# Shaping an antibody Fv against a DUF3109 family protein

The target was a DUF3109 family protein from Flavobacteriia.

Target sequence: MLIELGDTIISSEIFTKKFVCDLNRCKGACCVLGDAGAPLTTAEAKKIQQNLAEIEPYMSEEGKMIVREKGVSYLDYENEPVTTLVNGKECAFVHFDSNQTALCAIESAYRDGKIDNLKPISCSLYPIRVRKYEQFTAVQFHEWDICSAAVECGVKCETPVYQFLKAPLIRAFGEEYFRALENIAPEIDKIK

Starting heavy and light chains, each numbered sequentially: VH: QVQLQQSGAEVKKPGESLKISCKGSGYYFTFRFFGWVRQMPGKGLEWMGIISRGNSDTRYSPSFQGQVTISADKSISTAYMQWSSLKASDTAMYYCARLFPFSLDRPNDFSNLTITIWGQGTMVTVSS VL: DIQMTQSPSTLSASVGDRVTITCRASQSISKYLAWYQQKPGKAPKLLIYQASSLQSGVPSRFSGSESGTEFTLTISSLQPDDFATYYCQQNYTSSRTFGQGTKLEIK

In silico complex, binder last:
Amino acid sequence: MLIELGDTIISSEIFTKKFVCDLNRCKGACCVLGDAGAPLTTAEAKKIQQNLAEIEPYMSEEGKMIVREKGVSYLDYENEPVTTLVNGKECAFVHFDSNQTALCAIESAYRDGKIDNLKPISCSLYPIRVRKYEQFTAVQFHEWDICSAAVECGVKCETPVYQFLKAPLIRAFGEEYFRALENIAPEIDKIK
Amino acid sequence: QVQLQQSGAEVKKPGESLKISCKGSGYYFTFRFFGWVRQMPGKGLEWMGIISRGNSDTRYSPSFQGQVTISADKSISTAYMQWSSLKASDTAMYYCARLFPFSLDRPNDFSNLTITIWGQGTMVTVSS
Amino acid sequence: DIQMTQSPSTLSASVGDRVTITCRASQSISKYLAWYQQKPGKAPKLLIYQASSLQSGVPSRFSGSESGTEFTLTISSLQPDDFATYYCQQNYTSSRTFGQGTKLEIK
Repeated sequence: MLIELGDTIISSEIFTKKFVCDLNRCKGACCVLGDAGAPLTTAEAKKIQQNLAEIEPYMSEEGKMIVREKGVSYLDYENEPVTTLVNGKECAFVHFDSNQTALCAIESAYRDGKIDNLKPISCSLYPIRVRKYEQFTAVQFHEWDICSAAVECGVKCETPVYQFLKAPLIRAFGEEYFRALENIAPEIDKIK
Repeated sequence: QVQLQQSGAEVKKPGESLKISCKGSGYYFTFRFFGWVRQMPGKGLEWMGIISRGNSDTRYSPSFQGQVTISADKSISTAYMQWSSLKASDTAMYYCARLFPFSLDRPNDFSNLTITIWGQGTMVTVSS
Repeated sequence: DIQMTQSPSTLSASVGDRVTITCRASQSISKYLAWYQQKPGKAPKLLIYQASSLQSGVPSRFSGSESGTEFTLTISSLQPDDFATYYCQQNYTSSRTFGQGTKLEIK
């Protein structure tokens, strides 16, 4: 079911699907197994470029090499800027910890106080996917079987994905928008 | 309760101008897509055109291109239709419509938008 | 332009009857067809969207189907509230053509 809120058209699944990210079980697989880089705004790409020297110590050697050669971003098949990939597979900003968990170098640099920009909003919002069209913005839930552990944890915790992703939703759309989501949520079972 | 409230009935003479309005109301609805439908007395429904409120992009039915102006207020959920010079043949009921996509199969060309809410209608009578 | 030919123009039926109303598109429109009901002096209301999906609050005796370019609205057992005029509308193109309407009258 689709719902209109502001400039967005929202899948009701963001209210009904349970989801809590569990890195101990998934090992950051969503950062590795995608078909394209993470979507970027122009401002995000610029900020990553400006902070690249402080991000590089957290990156893999392969990630550093490809970014030096091809830049921090490229245009995908729909002419949308996305993060650069290593060998057409993982994001160039992925690195692995001692437990083989995929982590974001941008986020790691941010957490250590080296930079002031967060990882891309598209990465922070996953599994909520936001797509701008000429007439509206779509807000949808992405079902991906590699995230089955997160779905199981969300069910046990009784946590809808929109609640799990409160902070990135506020970052993307503002506090007033998130309060509207909270007011819509109890109405979802009554809307058919 | 989501609804469209149209401006009141109009009695006009040929050659006069007219602007009628349609206001959407309802908690959590912004009414992005408005459309207009004409129904001449005793006749069927005729599609006139659509507007996206956020960017004022419009598409008219070929039969109505150049005959009316559809507009919308970017800041409030209100659409308008106006004539610069009314004709007796403009006598009709005019319905405002809210359009909505039930899927995202074709998001960019004003196709796949269905009328989900109808206004109460504005009767326009044009007579000498 | 896509033309929508609706038949019959007028249909007389009794309470409890099963009725069908047909709308034919001049070209393929996939599932992009809606059905509306209009009672005299009232605004239309949505019954069916995407050829066969029932709008919320519409009784289950209403159904829609498609075969090629032919679309059918079926009322399985007429009720007194169902006597009205019915319109199809294609939304495959932005021209959004309506059919001419079918008046369903009590016999």

All structures and binding effects here were predicted from computer models, not measured.

## The heavy-chain loops

The first mutant swapped heavy Tyr28 to His in CDR-H1 and heavy Asn108 to His in CDR-H3. Tyr28 had rested against Asn183 and Ile184 on a target helix, while Asn108 had touched target Tyr133 and hydrogen-bonded to the backbone of Glu134. The pair seemed to leave predicted affinity lower than that of the starting design, which remained the running best. No reliable pose emerged. Histidine may have covered less of the helix or missed the backbone bond, but the two effects could not be separated.

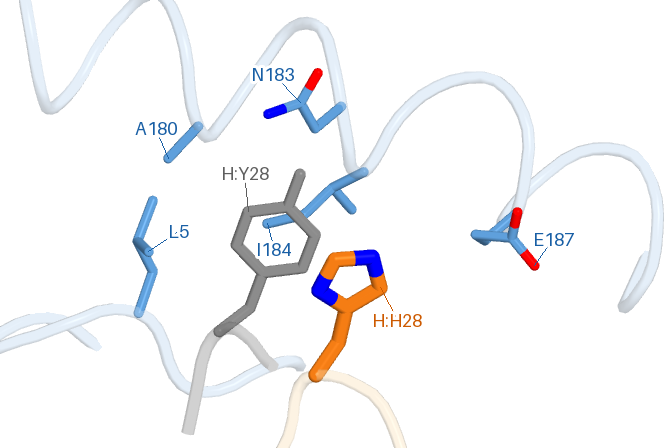
Heavy Tyr28 to His near target Asn183, Ile184 and Glu187, with the old side chain gray, the new one orange and target residues blue. These views use one predicted model apiece and draw its polar contacts as dashes; only those that persist from model to model count as bonds in the text.

The second mutant changed heavy Ser103 to Val in CDR-H3, where the serine had only grazed target Leu2. This variant was predicted to bind far worse and was dropped. It could not be placed with confidence, and so faint an original contact did not explain the loss. A branched side chain may have disturbed the shape of the loop.

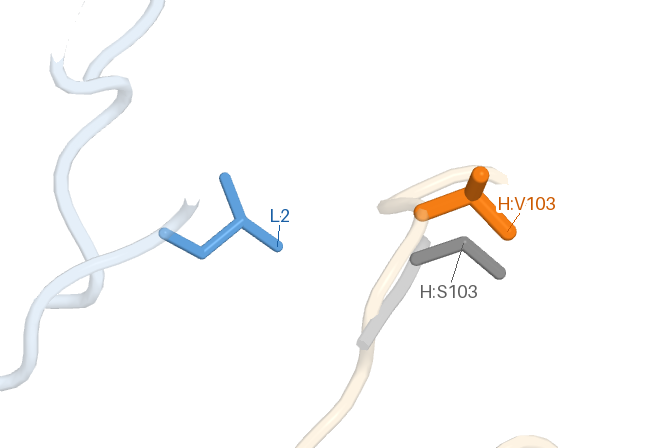
Heavy Ser103 to Val beside target Leu2.

Next door, heavy Leu104 had nestled against target Leu2, Phe136 and Gln140. The swap of Leu104 to Asn seemed to hurt predicted binding severely and was not kept. The model found no dependable arrangement. Asparagine is close to leucine in size but polar, so the likely cost was placing an amide against a largely hydrophobic patch.

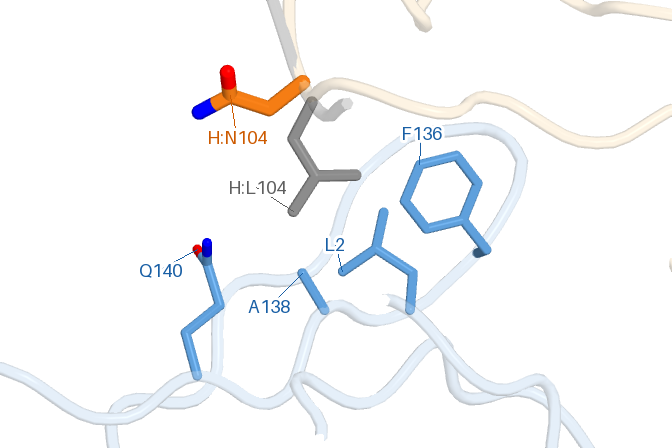
Heavy Leu104 to Asn, overlaid on the earlier pose, with target Leu2, Phe136, Ala138 and Gln140.

The fourth mutant combined heavy Tyr28 to Asn, Arg32 to Lys, Phe33 to Leu and Asn55 to Ala. Tyr28 had lain on the helix. Arg32 had formed a salt bridge with target Asp7, touched Phe136, and hydrogen-bonded to Glu4 and the Gln135 backbone. Phe33 had covered target Gln135 and Phe136, and Asn55 had bonded to the Glu134 backbone.

The set appeared detrimental to computed binding and was discarded. Its pose was uncertain. Every replacement was smaller, so several contacts may have thinned at once.

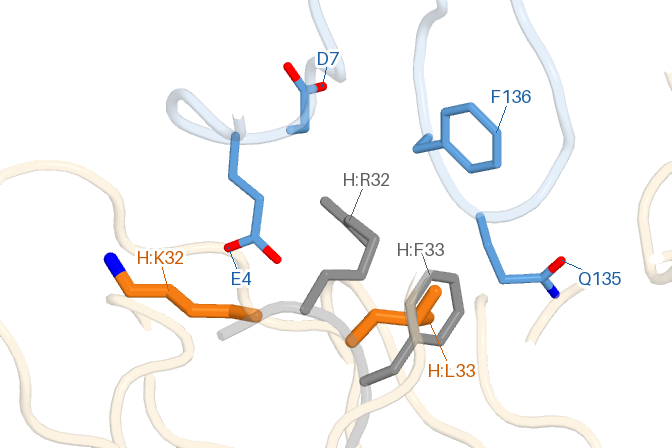
Heavy Arg32 to Lys and Phe33 to Leu, with target Glu4, Asp7, Gln135 and Phe136.

The fifth mutant carried heavy Tyr28 to Gln, Phe31 to Asn, Ser52 to Thr and Asn55 to Tyr. Besides the contacts of Tyr28 and Asn55 just described, the backbone of Phe31 had bonded to target Glu4, and Ser52 to target Gln135. By prediction, these swaps probably impaired binding greatly, and the starting design stood. No trustworthy pose was available. Losing aromatic rings from CDR-H1 or crowding CDR-H2 could each have contributed.

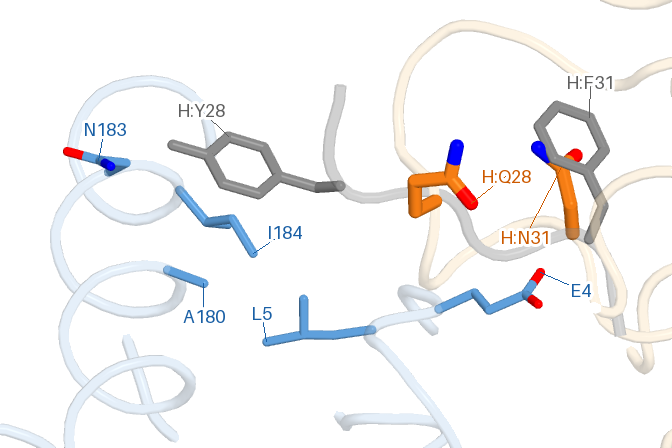
Heavy Tyr28 to Gln and Phe31 to Asn, overlaid on the earlier pose, with target Glu4, Leu5, Ala180, Asn183 and Ile184.

## The patch around target Leu2 and Phe136

The sixth mutant changed heavy Leu104 to Phe, at the position facing target Leu2, Phe136 and Gln140. After this swap, predicted affinity was higher, and the mutant became the running best. The ring kept the leucine's partners and also reached target Ile9 and Ala138. Elsewhere, heavy Asn55 gained a hydrogen bond to target Gln135, and heavy Asn108 settled against Glu134. Read alongside the asparagine mutant, this suggested a hydrophobic patch with more room than leucine could fill.

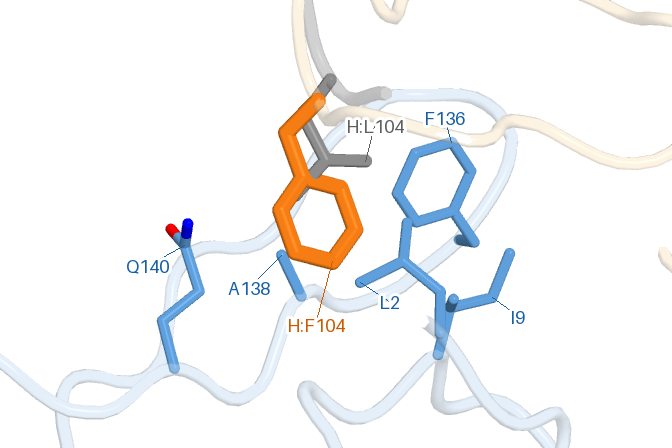
Heavy Leu104 to Phe among target Leu2, Ile9, Phe136, Ala138 and Gln140.

The seventh mutant made heavy Tyr28 to Gly, Ser52 to Asp, Asn55 to Asp and Phe104 to Leu. In the running best, Tyr28 had touched target Ala180 and Ile184 and bonded to Asn183. Ser52 and Asn55 had bonded to the target's Glu134–Gln135 segment, and Phe104 had filled the patch.

The combination seemed to leave modelled affinity much lower and was set aside. It gave no credible pose. Returning to leucine presumably surrendered the earlier gain, while glycine offered the helix no side chain and the aspartates brought negative charge near target Glu134.

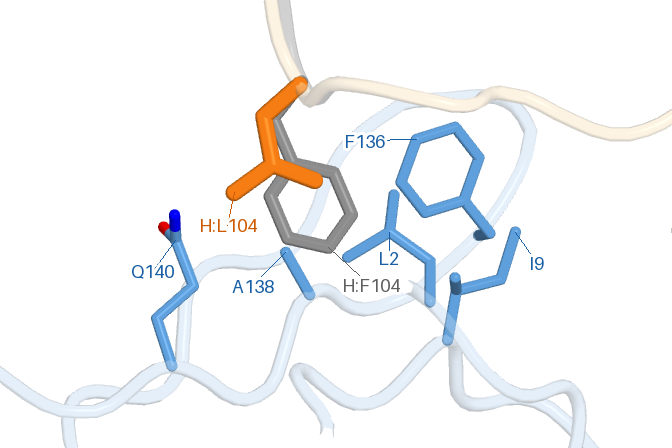
Heavy Phe104 to Leu, overlaid on the earlier pose, with target Leu2, Ile9, Phe136, Ala138 and Gln140.

## The target loops at Asp7 and Gln135

The eighth mutant paired heavy Arg32 to Leu with heavy Gly54 to Arg. Arg32 had held its salt bridge to target Asp7 and bonded to the backbones of Gly6 and Gln135, whereas Gly54, in CDR-H2, had made no lasting contact. This variant was a keeper, predicted to bind better, and it became the running best.

Leu32 retained the backbone bond to target Glu4 and lay against Glu4, Asp7 and Ile9, although heavy Phe100 lost touch with Ile9. Arg54 stretched along target Gln135 and Phe136, bonding to Thr137 and the backbones of Tyr133 and Phe136. Either swap could have driven the gain, but the salt bridge was evidently dispensable in this setting.

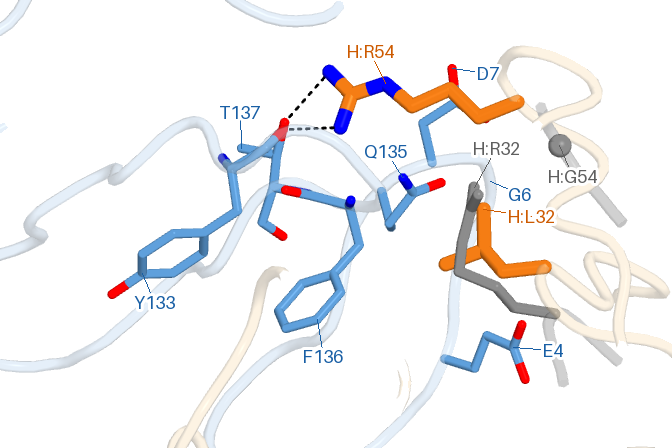
Heavy Arg32 to Leu and Gly54 to Arg, with target Glu4, Asp7, Tyr133, Gln135, Phe136 and Thr137.

The ninth mutant combined heavy Ser52 to Val, Pro107 to Arg, Asn108 to Ser and Phe110 to Tyr. Ser52 had bonded to target Gln135, and Phe110 had leaned on it. Pro107 had sat against target Tyr133 and Phe136, and Asn108 had touched Tyr133 and bonded to the Glu134 backbone. These swaps seemed to hurt predicted binding badly and were not carried forward.

Val52 and Ser108 merely brushed Gln135, Arg107 bonded to it through the backbone, and Tyr110 still lay against it. Heavy Asn55 lost its bond to Gln135. The weakened hold on this target loop probably outweighed new contacts elsewhere, such as heavy Phe104 reaching Tyr133.

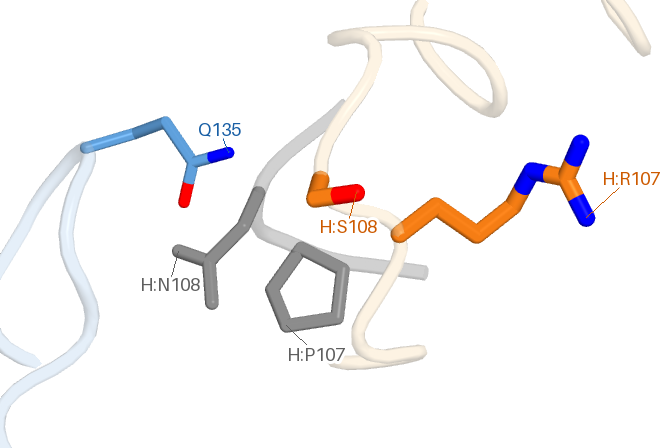
Heavy Pro107 to Arg and Asn108 to Ser near target Gln135, with the old binder overlaid on the new pose.

## The target's first strands, helix and Gln135 loop

The tenth mutant made heavy Tyr28 to Ile, Arg54 to Gly, Phe100 to Tyr and Pro101 to Leu. Tyr28 had contacted target Ala180 and Asn183, and Arg54 had run along the Gln135 loop. In CDR-H3, Phe100 had covered target Leu2, Ile3 and Glu4, and Pro101 had touched Ile9. The set appeared beneficial to predicted binding and became the running best.

Ile28 now met target Ile184 and Glu187, and neighboring heavy Phe29 gained Ile3 and Ile184. Tyr100 lay on target Leu2 and bonded to its backbone, while Leu101 spanned Ile9 and Phe136. Gly54 only skimmed Asp7. Heavy Ser52 shifted its bond to the Gln135 backbone, and Asn55 lost its bond to that residue. Better hydrophobic coverage may have outweighed the loss of the arginine's bonds, though no single swap could be credited.

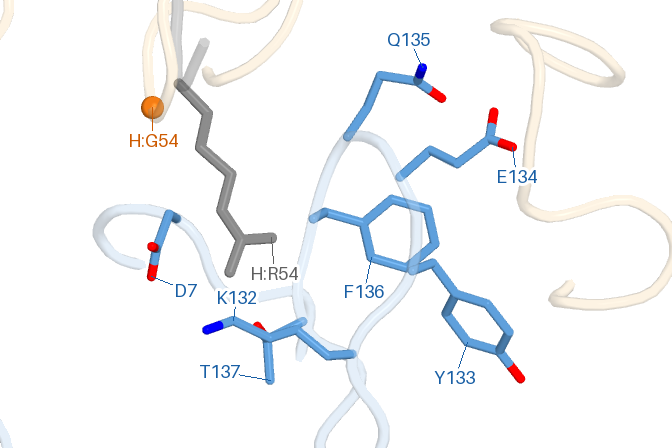
Heavy Arg54 to Gly, with target Asp7 and the stretch from Lys132 to Thr137.

The eleventh mutant changed heavy Arg59 to Asp in CDR-H2, where the arginine had made only glancing contact with target Gln135. The swap probably impaired binding, according to the model, and was dropped. Asp59 found no steady partner. Heavy Asp57 lost its close fit against Gln135 and sat near the like-charged target Glu134, while heavy Asn108 lost its hold on Glu134. The arginine may have been offsetting negative charge in an acidic neighborhood.

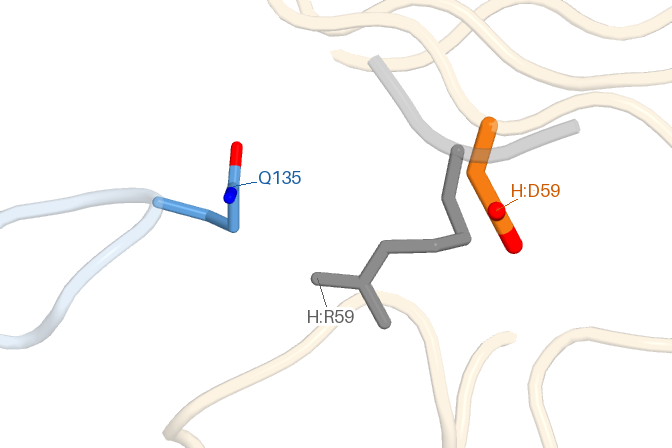
Heavy Arg59 to Asp near target Gln135.

The twelfth mutant carried heavy Phe29 to Ser, Phe33 to Val, Leu101 to Glu and Phe104 to Ile. Phe29 had touched target Ile3 and Ile184, Phe33 had covered Gln135 and Phe136, and Leu101 and Phe104 had shared the surface around Ile9 and Phe136. After these swaps, computed affinity was far lower, and the running best was unchanged. The pose was unresolved. Removing the rings and putting a charge against hydrophobic residues plausibly dismantled the core of the interface.

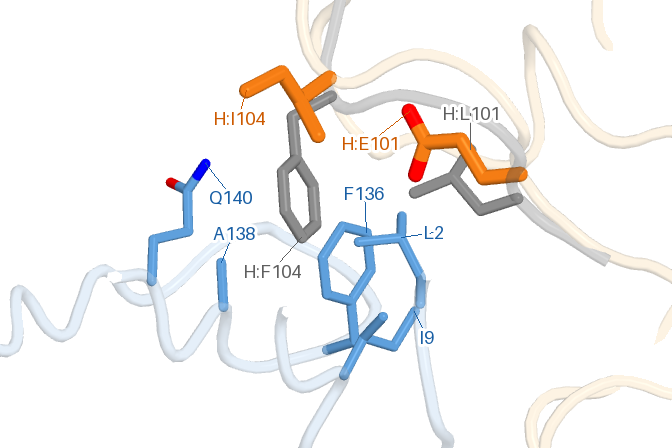
Heavy Phe104 to Ile and Leu101 to Glu, overlaid on the earlier pose, with target Leu2, Ile9, Phe136, Ala138 and Gln140.

The thirteenth mutant changed only heavy Leu101 to Gly, removing the side chain that had bridged target Ile9 and Phe136. This seemed to leave predicted affinity much lower, and the leucine stayed. Gly101 scarcely reached target Leu2, and heavy Ser52, Asp57 and Asp109 each lost a contact with Gln135. Glycine probably left a gap and loosened CDR-H3, with effects that spread across the interface.

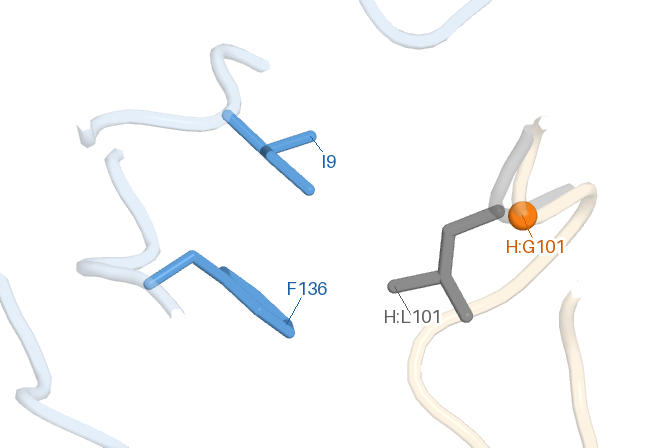
Heavy Leu101 to Gly beside target Ile9 and Phe136.

The fourteenth mutant paired heavy Phe29 to Val with heavy Phe110 to Tyr. Phe29 had rested on target Ile3 and Ile184, and Phe110 had lain against Gln135 and bonded to it through the backbone. The variant showed no clear gain or loss in predicted binding, so the running best stood. Val29 and heavy Ile28 picked up target Ile191. Tyr110 stayed against Gln135 without the backbone bond, and heavy Asp57 fitted less closely there. One hydrophobic contact seemed to have been traded for another.

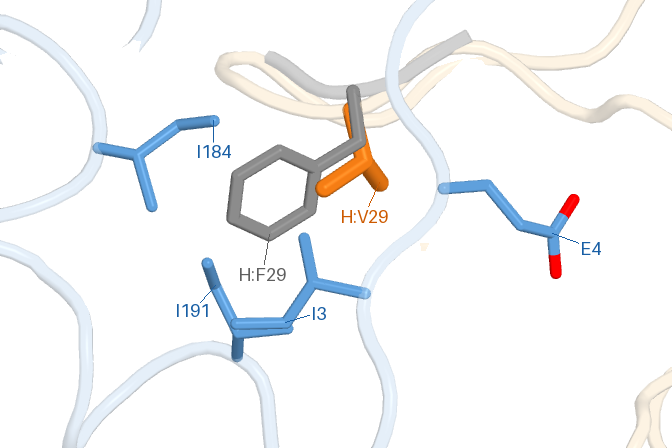
Heavy Phe29 to Val, with target Ile3, Glu4, Ile184 and Ile191.

## The whole interface

The best design overall was the tenth mutant: VH: QVQLQQSGAEVKKPGESLKISCKGSGYIFTFLFFGWVRQMPGKGLEWMGIISRGNSDTRYSPSFQGQVTISADKSISTAYMQWSSLKASDTAMYYCARLYLFSFDRPNDFSNLTITIWGQGTMVTVSS VL: DIQMTQSPSTLSASVGDRVTITCRASQSISKYLAWYQQKPGKAPKLLIYQASSLQSGVPSRFSGSESGTEFTLTISSLQPDDFATYYCQQNYTSSRTFGQGTKLEIK

It differed from the start by heavy Tyr28 to Ile, Arg32 to Leu, Phe100 to Tyr, Pro101 to Leu and Leu104 to Phe, with the light chain unchanged. It was predicted to bind far better than the start, although its modelled interface carried only moderate confidence.

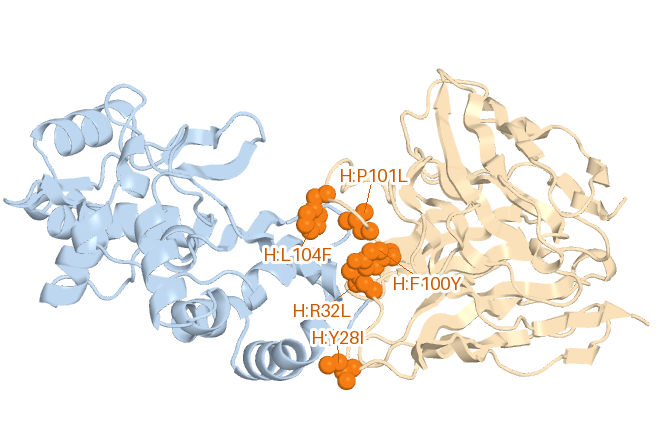
The final complex, with the target pale blue, the binder pale orange and side chains that differ from the start as orange spheres.

The predictions favored, above all, hydrophobic coverage of target Leu2, Ile9, Phe136 and Ala138. Single swaps supported a large aromatic at heavy 104 and leucine over glycine at heavy 101. Ile28, Leu32 and Tyr100 suited the helix and first strands, though each arrived with other swaps, and heavy 29 tolerated a smaller hydrophobic residue.

Around that core, the favored designs kept heavy Arg98 paired with target Glu4. They held the target's Tyr133–Phe136 loop through hydrogen bonds from heavy Ser52, Asn55, Asp57 and Asn108, and through nonpolar contact from heavy Phe33, Pro107 and Phe110. The predictions argued against polar side chains or gaps in the hydrophobic patch, valine at heavy 103, and added negative charge near target Glu134.